Mutating a minibinder against archaeal peptidyl-tRNA hydrolase

Target, peptidyl-tRNA hydrolase from Archaea: MNSADDEIKFVVVVRKDLGMGVGKIAGQVGHACSTVVWENPDRVANWFKYGNQKKAILKVQSESELIEIIKKAQAYGIITTIIRDAGKTQIEPNTMTCCGFGPDYSTKLDRLTGHLKLL

Starting binder: QRELSDLLLQLLDLLSALFYLYFLAAGGDRDKYEKYMWAFFFFLAEETGDPDFDPPPDPLDDEAYNEAKEIYAPYAERFEEIVRELQEAEREER

Here is the predicted structure of the unmutated complex.
Amino acid sequence: MNSADDEIKFVVVVRKDLGMGVGKIAGQVGHACSTVVWENPDRVANWFKYGNQKKAILKVQSESELIEIIKKAQAYGIITTIIRDAGKTQIEPNTMTCCGFGPDYSTKLDRLTGHLKLL
Amino acid sequence: QRELSDLLLQLLDLLSALFYLYFLAAGGDRDKYEKYMWAFFFFLAEETGDPDFDPPPDPLDDEAYNEAKEIYAPYAERFEEIVRELQEAEREER
């Protein structure tokens, strides 16, 4: 049960191992934002309504590490927004680049991603 | 080192706000929302010089493109500043 003080958070986890430049990271995070908004508008509206729209951008060092977190998130009923690159740049087509988690309660997301480092 | 993370958080804040405005303006029309999204990525590609997607499928003079540009305009200066700072921080490397 979440307390009245638990903040709503949106977390994006980026694959650092891919070596993406900041412009490409911005684009991939942009896709995560555009997708989560369209697919989950009530969640996003709630996230804006309840304060400072807490956010985090974190990193992992492999696809398998990211997939493991995604599976746990899905098992917990946390919204996952998986982003794959179209392959128009230097990385392989259909490469998983990042994933959005939430928006959801901070305590719930911290159990999932609290061990990860800031990008 | 953490300066890039702070700048990316500011970017995420702007992106989430902007895409929510696009969602509201689209009024449930998926095709219109997608046109807004691709127009924005075109704006972003111009700012970064490193596009993540193909050019928009529709002409730049499309009504949806012009609407996207009008909604984007109040945020454009902040986006340009953050993108410039991200590129500068990357060159300085931490």

All structures and binding changes described here came from a computer model's assessment of each variant, and none was measured.

1. The first binder mutant was p.Leu12Pro + p.Phe23Val, both in helix 1. Leu12 had rested against target Phe10, Cys33, Lys55 and Ile57, and Phe23 against target Val37, Trp38 and Pro41. Predicted affinity was far lower than for the starting binder, which remained the working design. Pro12 reached only target Val29 and Lys55, and Val23 lost target Pro41. Proline probably strained the helix, although the smaller side chain at position 23 may have contributed.

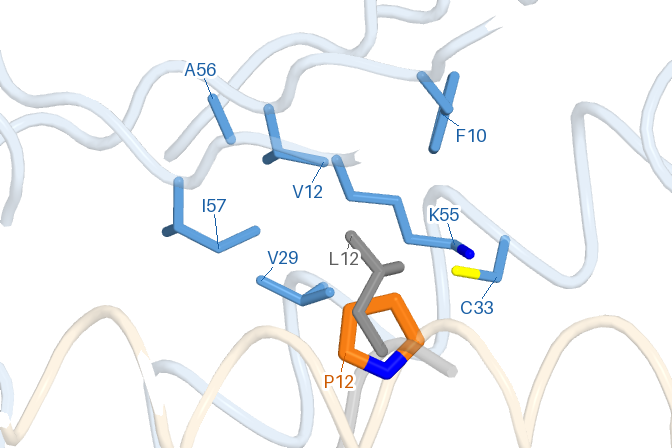
Binder p.Leu12Pro, with the old side chain in gray, the new one in orange, and target residues including Phe10, Cys33 and Lys55 in blue. Throughout, dashed lines are the polar contacts of just the one model drawn; the description keeps to bonds found in a majority of the models.

2. Next came p.Asp29Leu + p.Arg30Met + p.Phe41Ser. The binder's loop residue Asp29 had grazed target Trp38; in helix 2, Arg30 had leaned on that tryptophan and Phe41 on target Gly30 and His31. The result was a much lower predicted affinity. Leu29 and Met30 behaved like their predecessors, but Ser41 made no lasting contact. Removing the aromatic cover from target Gly30 and His31 was the likeliest cost.

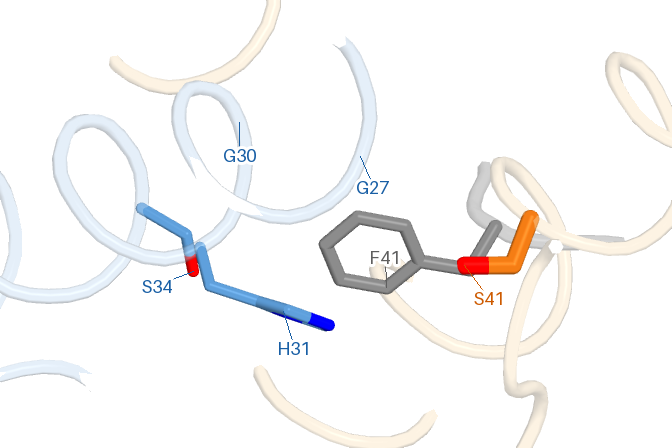
Binder p.Phe41Ser beside target Gly27, Gly30, His31 and Ser34.

3. The mutant p.Phe23Ile + p.Asp29Leu + p.Gln87Tyr replaced the ring lying on target Val37, Trp38 and Pro41, the loop residue near target Trp38, and a helix 3 glutamine that brushed target Val22. Predicted affinity fell sharply. Tyr87 settled against target Val22 and Gly23, but Ile23 missed target Pro41, and binder Leu15 lost target Val29 and Gly30. Like valine, isoleucine may have been too short for position 23.

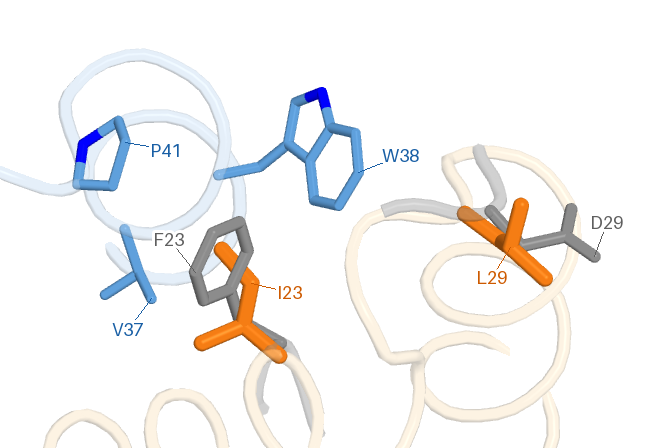
Binder p.Phe23Ile + p.Asp29Leu with target Val37, Trp38 and Pro41.

4. In p.Phe23Leu + p.Arg30Phe, both original residues had touched target Trp38, with Phe23 also covering target Val37 and Pro41. This pair had lower predicted affinity than the working design. Both replacements kept those partners, so the contacts offered little explanation. An aromatic ring at position 23 might have fitted better, but the two mutations were not tested separately.

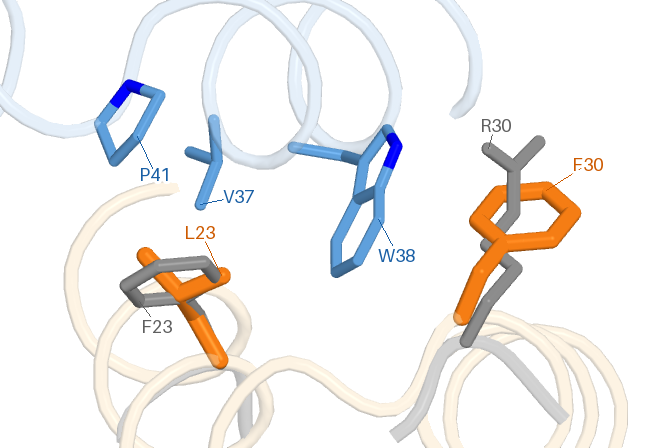
Binder p.Phe23Leu + p.Arg30Phe near target Val37, Trp38 and Pro41.

5. Two helix 1 residues changed in p.Leu9Met + p.Phe19Leu. Leu9 had contacted target Lys55 and Ala56, while Phe19 had stretched along a target helix over Gly30, Cys33, Ser34 and Val37. Affinity was predicted to be lower. Met9 retained its partners, whereas Leu19 held only target Cys33 and Ser34. Glycine leaves a shallow hollow on a helix, which a broad ring probably covered better than leucine could.

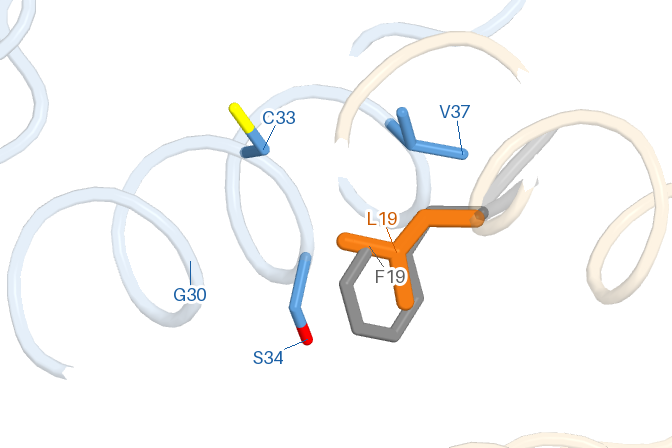
Binder p.Phe19Leu against target Gly30, Cys33, Ser34 and Val37.

6. The next mutant combined p.Asp13Gly + p.Ala17Arg + p.Asp50Glu. In helix 1, Asp13 had formed a salt bridge with target Lys55 and Ala17 had just reached target Phe48; the loop residue Asp50 had skimmed target Lys24. Predicted affinity was higher, and this became the working design. The Gly13 backbone and Arg17 both hydrogen-bonded to target Gln53, Arg17 lay against target Phe48, and Glu50 met target Gly23. These gains may have outweighed the lost salt bridge, though no single mutation could be credited.

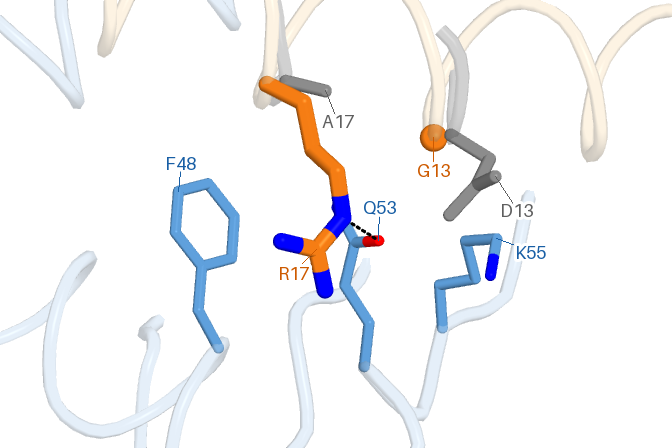
Binder p.Asp13Gly + p.Ala17Arg with target Phe48, Gln53 and Lys55.

7. On that background, p.Phe19His + p.Pro55Arg altered the ring spanning target Gly30 to Val37 and a loop proline at the fringe of target Lys88. The mutant came out lower in predicted affinity. His19 touched only target Ser34, and Arg55 stayed peripheral. Histidine is aromatic but smaller and more polar than phenylalanine, which probably suited this largely nonpolar patch less well.

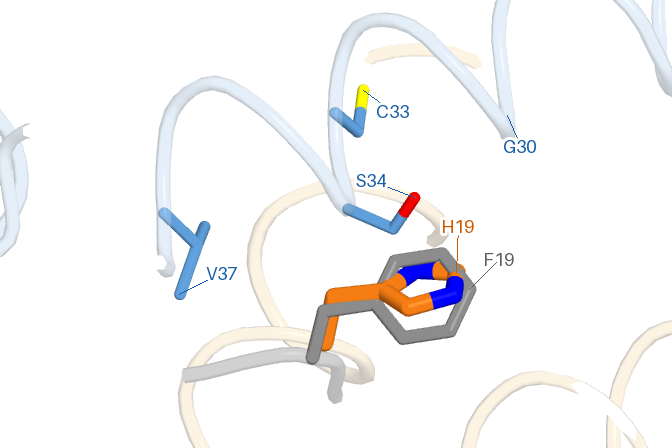
Binder p.Phe19His beside target Gly30, Cys33, Ser34 and Val37.

8. With p.Phe19Gln + p.Arg30Ile + p.Asp52Trp, the same ring was replaced along with the arginine on target Trp38 and a loop aspartate on target Gly23 and Lys24. A large drop in predicted affinity followed. Gln19 hydrogen-bonded to the target backbone at Gly30 and Ser34 but lost target Val37. Ile30 kept target Trp38, and Trp52 lay on target Gly23 and Ala26. Hydrogen bonds apparently could not replace nonpolar coverage, although the other mutations may also have mattered.

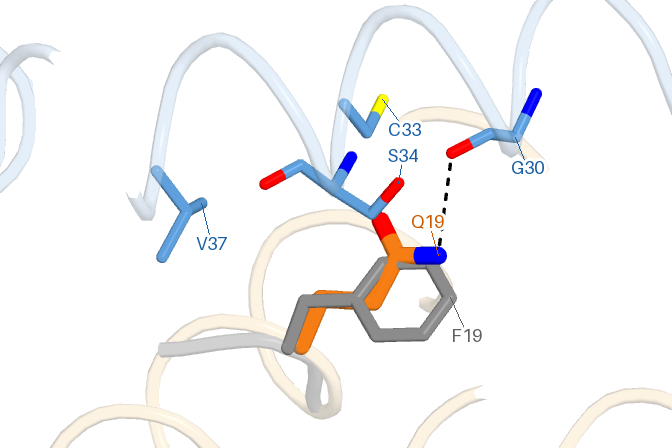
Binder p.Phe19Gln with target Gly30, Cys33, Ser34 and Val37.

9. Each binder helix received a mutation in p.Leu15Arg + p.Tyr33Arg + p.Leu86Gln. Leu15 had sat on target Val29, Gly30 and Cys33; Tyr33 had hydrogen-bonded to target Ser34 and touched target Trp38; Leu86 had met target Val22. Predicted affinity was far lower. The binder could not be placed reliably, so new contacts could not be read. Burying a long, charged side chain at position 15 was one plausible cause.

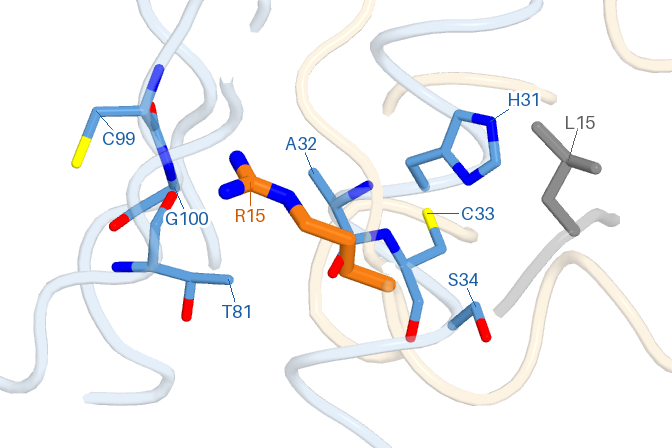
Binder p.Leu15Arg, overlaid on the working design's placement, near target His31, Ala32, Cys33 and Ser34.

10. The pair p.Phe23Arg + p.Leu86Pro exchanged the phenylalanine on target Val37, Trp38 and Pro41 and the leucine on target Val22. It lowered predicted affinity. Arg23 kept those partners and added hydrogen bonds to the target backbone at Val37 and Trp38, while Pro86 had no stable contact. Proline may have disturbed helix 3, or arginine may have been a poorer match for the nonpolar patch.

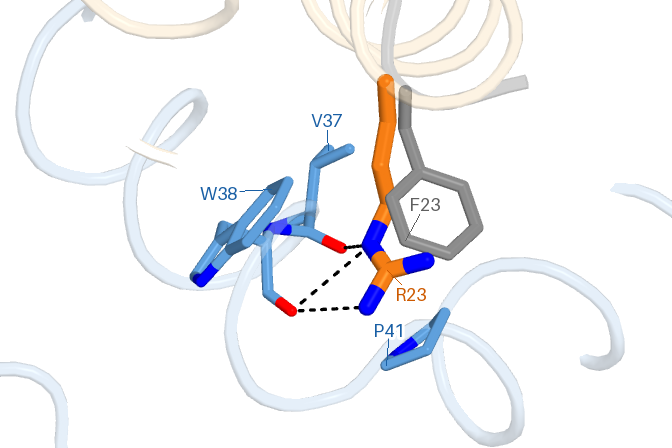
Binder p.Phe23Arg next to target Val37, Trp38 and Pro41.

11. Then came p.Ser5Val + p.Phe53Leu. Ser5, early in helix 1, had only brushed target Ile57, Leu118 and Leu119, and the loop residue Phe53 had rested on target Ala26 and Gly27. Predicted affinity rose, and both mutations joined the working design. Val5 nestled against target Leu119, while Leu53 kept only target Ala26. The new hydrophobic contact at the target's C terminus was a likely benefit, but its effect was not isolated.

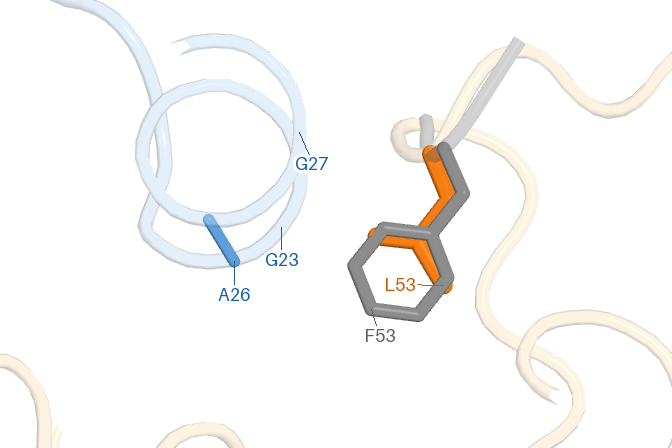
Binder p.Phe53Leu near target Gly23, Ala26 and Gly27.

12. Before p.Leu9Tyr + p.Gly13Ala + p.Arg30Ile, Leu9 had lain along target Lys55, Ala56 and Ile57, Gly13 had hydrogen-bonded to target Gln53, and Arg30 had touched target Trp38. The mutant's predicted affinity was much lower. Tyr9 and Ala13 each contacted only target Lys55, and the backbone hydrogen bond disappeared; Ile30 stayed on target Trp38. Added bulk may have kept helix 1 from seating closely, since binder Leu12 and Leu15 also lost contacts.

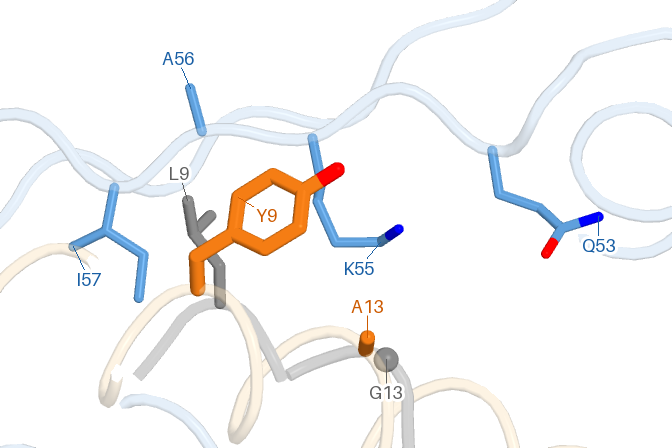
Binder p.Leu9Tyr + p.Gly13Ala with target Gln53, Lys55, Ala56 and Ile57.

13. Side chains shrank in p.Leu9Val + p.Arg17Ala + p.Asp52Gly. Leu9 had covered the target strand from Lys55 to Ile57, Arg17 had engaged target Phe48 and Gln53, and Asp52 had met target Gly23 and Lys24. Predicted affinity was about unchanged, and the working design was kept. Val9 still reached target Lys55 and Ile57, while Ala17 and Gly52 made only glancing contact. This suggested that the Arg17 and Asp52 side chains were dispensable, unless opposing effects cancelled.

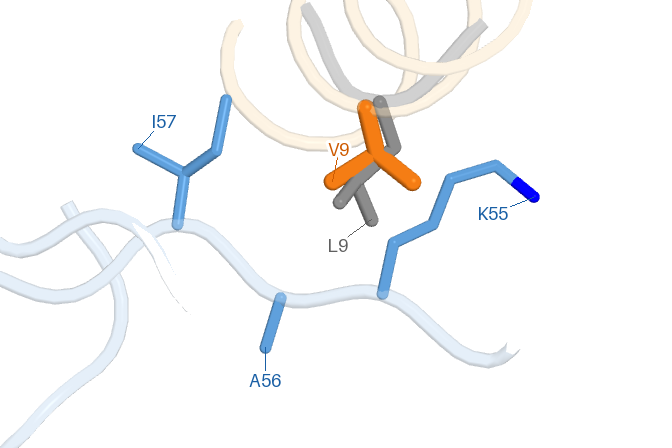
Binder p.Leu9Val beside target Lys55, Ala56 and Ile57.

14. In p.Val5Thr + p.Leu12Asn + p.Arg30Phe, the outer mutations replaced residues touching target Leu119 and Trp38, respectively. Leu12 had by now been surrounded by target Phe10, Val12, Val29, Cys33, Trp47, Lys55 and Ile57. Predicted affinity dropped steeply. Asn12 retained only target Val29 and Lys55, Thr5 moved to target Leu118, and Phe30 kept target Trp38. Like proline earlier, asparagine probably failed to fill the hydrophobic pocket, with the added cost of burying a polar amide.

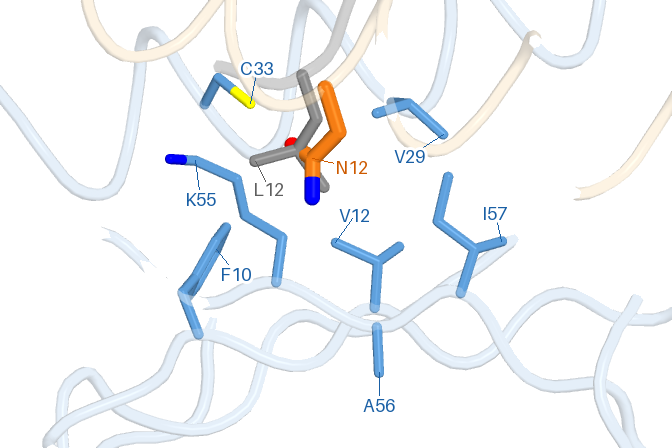
Binder p.Leu12Asn among target Phe10, Val12, Val29, Cys33, Lys55 and Ile57.

15. The mutant p.Ser16Ala + p.Arg30Lys + p.Leu53Ile followed. Ser16, in helix 1, had touched target Trp47 and Phe48 and hydrogen-bonded to target Gln53; Arg30 had contacted target Trp38, and Leu53 target Ala26. Predicted affinity held about level, so the mutations were not carried forward. Ala16 kept its aromatic neighbours without the hydrogen bond, Lys30 stayed on target Trp38, and Ile53 merely grazed target Gly23. Small size may have mattered more than the hydroxyl at position 16.

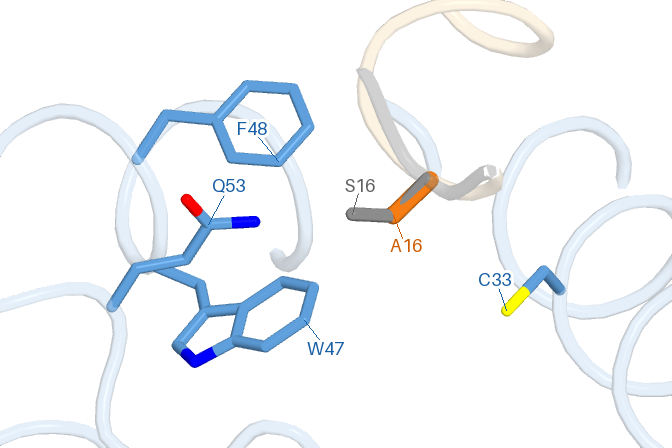
Binder p.Ser16Ala with target Cys33, Trp47, Phe48 and Gln53.

16. The pair p.Arg17Val + p.Leu86Tyr replaced the arginine on target Phe48 and Gln53 and the leucine on target Val22. Affinity was predicted to be far lower. Val17 scarcely reached its partners, Tyr86 found no consistent contact, and the binder shifted, costing its Leu12 and Leu15 some packing. Because alanine had been tolerated at position 17, losing arginine seemed an insufficient explanation. Valine's branching in a helix, or tyrosine's bulk, may have caused the shift.

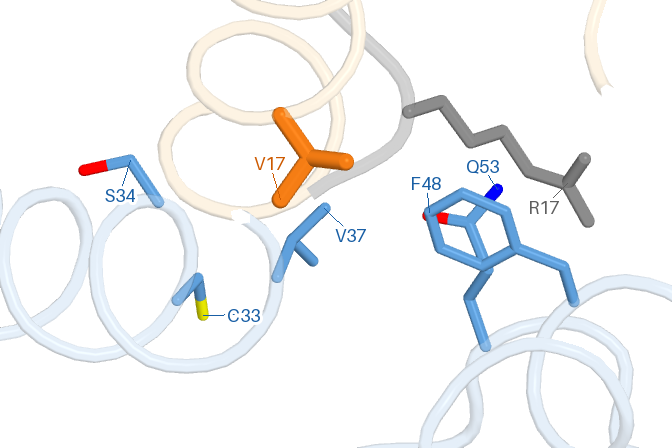
Binder p.Arg17Val with target Cys33, Ser34, Val37, Phe48 and Gln53.

The best design overall was mutant 11, which carried p.Ser5Val + p.Asp13Gly + p.Ala17Arg + p.Asp50Glu + p.Phe53Leu. Its predicted affinity was far higher than the starting binder's, and its interface was modelled with confidence.

Final binder: QRELVDLLLQLLGLLSRLFYLYFLAAGGDRDKYEKYMWAFFFFLAEETGEPDLDPPPDPLDDEAYNEAKEIYAPYAERFEEIVRELQEAEREER

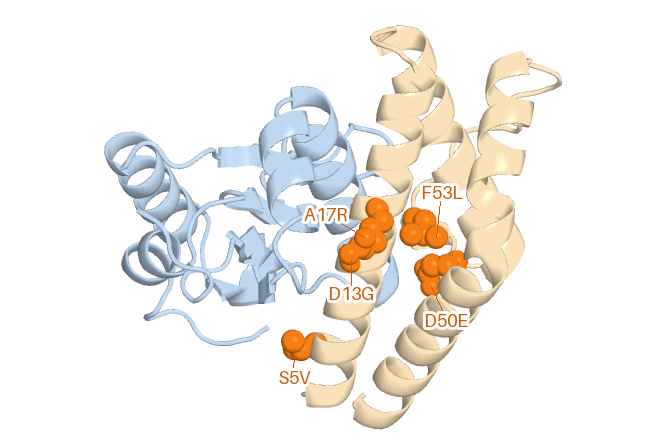
The whole final complex, with the target in pale blue, the binder in pale orange, and side chains that differ from the start as orange spheres.

The predictions favored a binder anchored by the nonpolar face of helix 1, although mutations always came in groups, so each preference was an inference. Leucine at position 12 filled the pocket around target Phe10, Cys33 and Ile57, and leucine at 15 covered target Val29 and Gly30. Phenylalanines at 19, 23 and, in helix 2, 41 lined the target surface from Gly30 to Pro41. Around that core, the favored designs had valine at 5, a modest aliphatic residue at 9, glycine at 13 near target Gln53, and a small residue at 16. They also retained binder Tyr33 against target Ser34 and binder Leu86 against target Val22. Arginine or alanine served at 17, and arginine or lysine at 30. The predictions argued against polar or smaller replacements in the core, proline within the helices, and extra bulk at 9 and 13, and they did not reward trading aromatic packing for hydrogen bonds.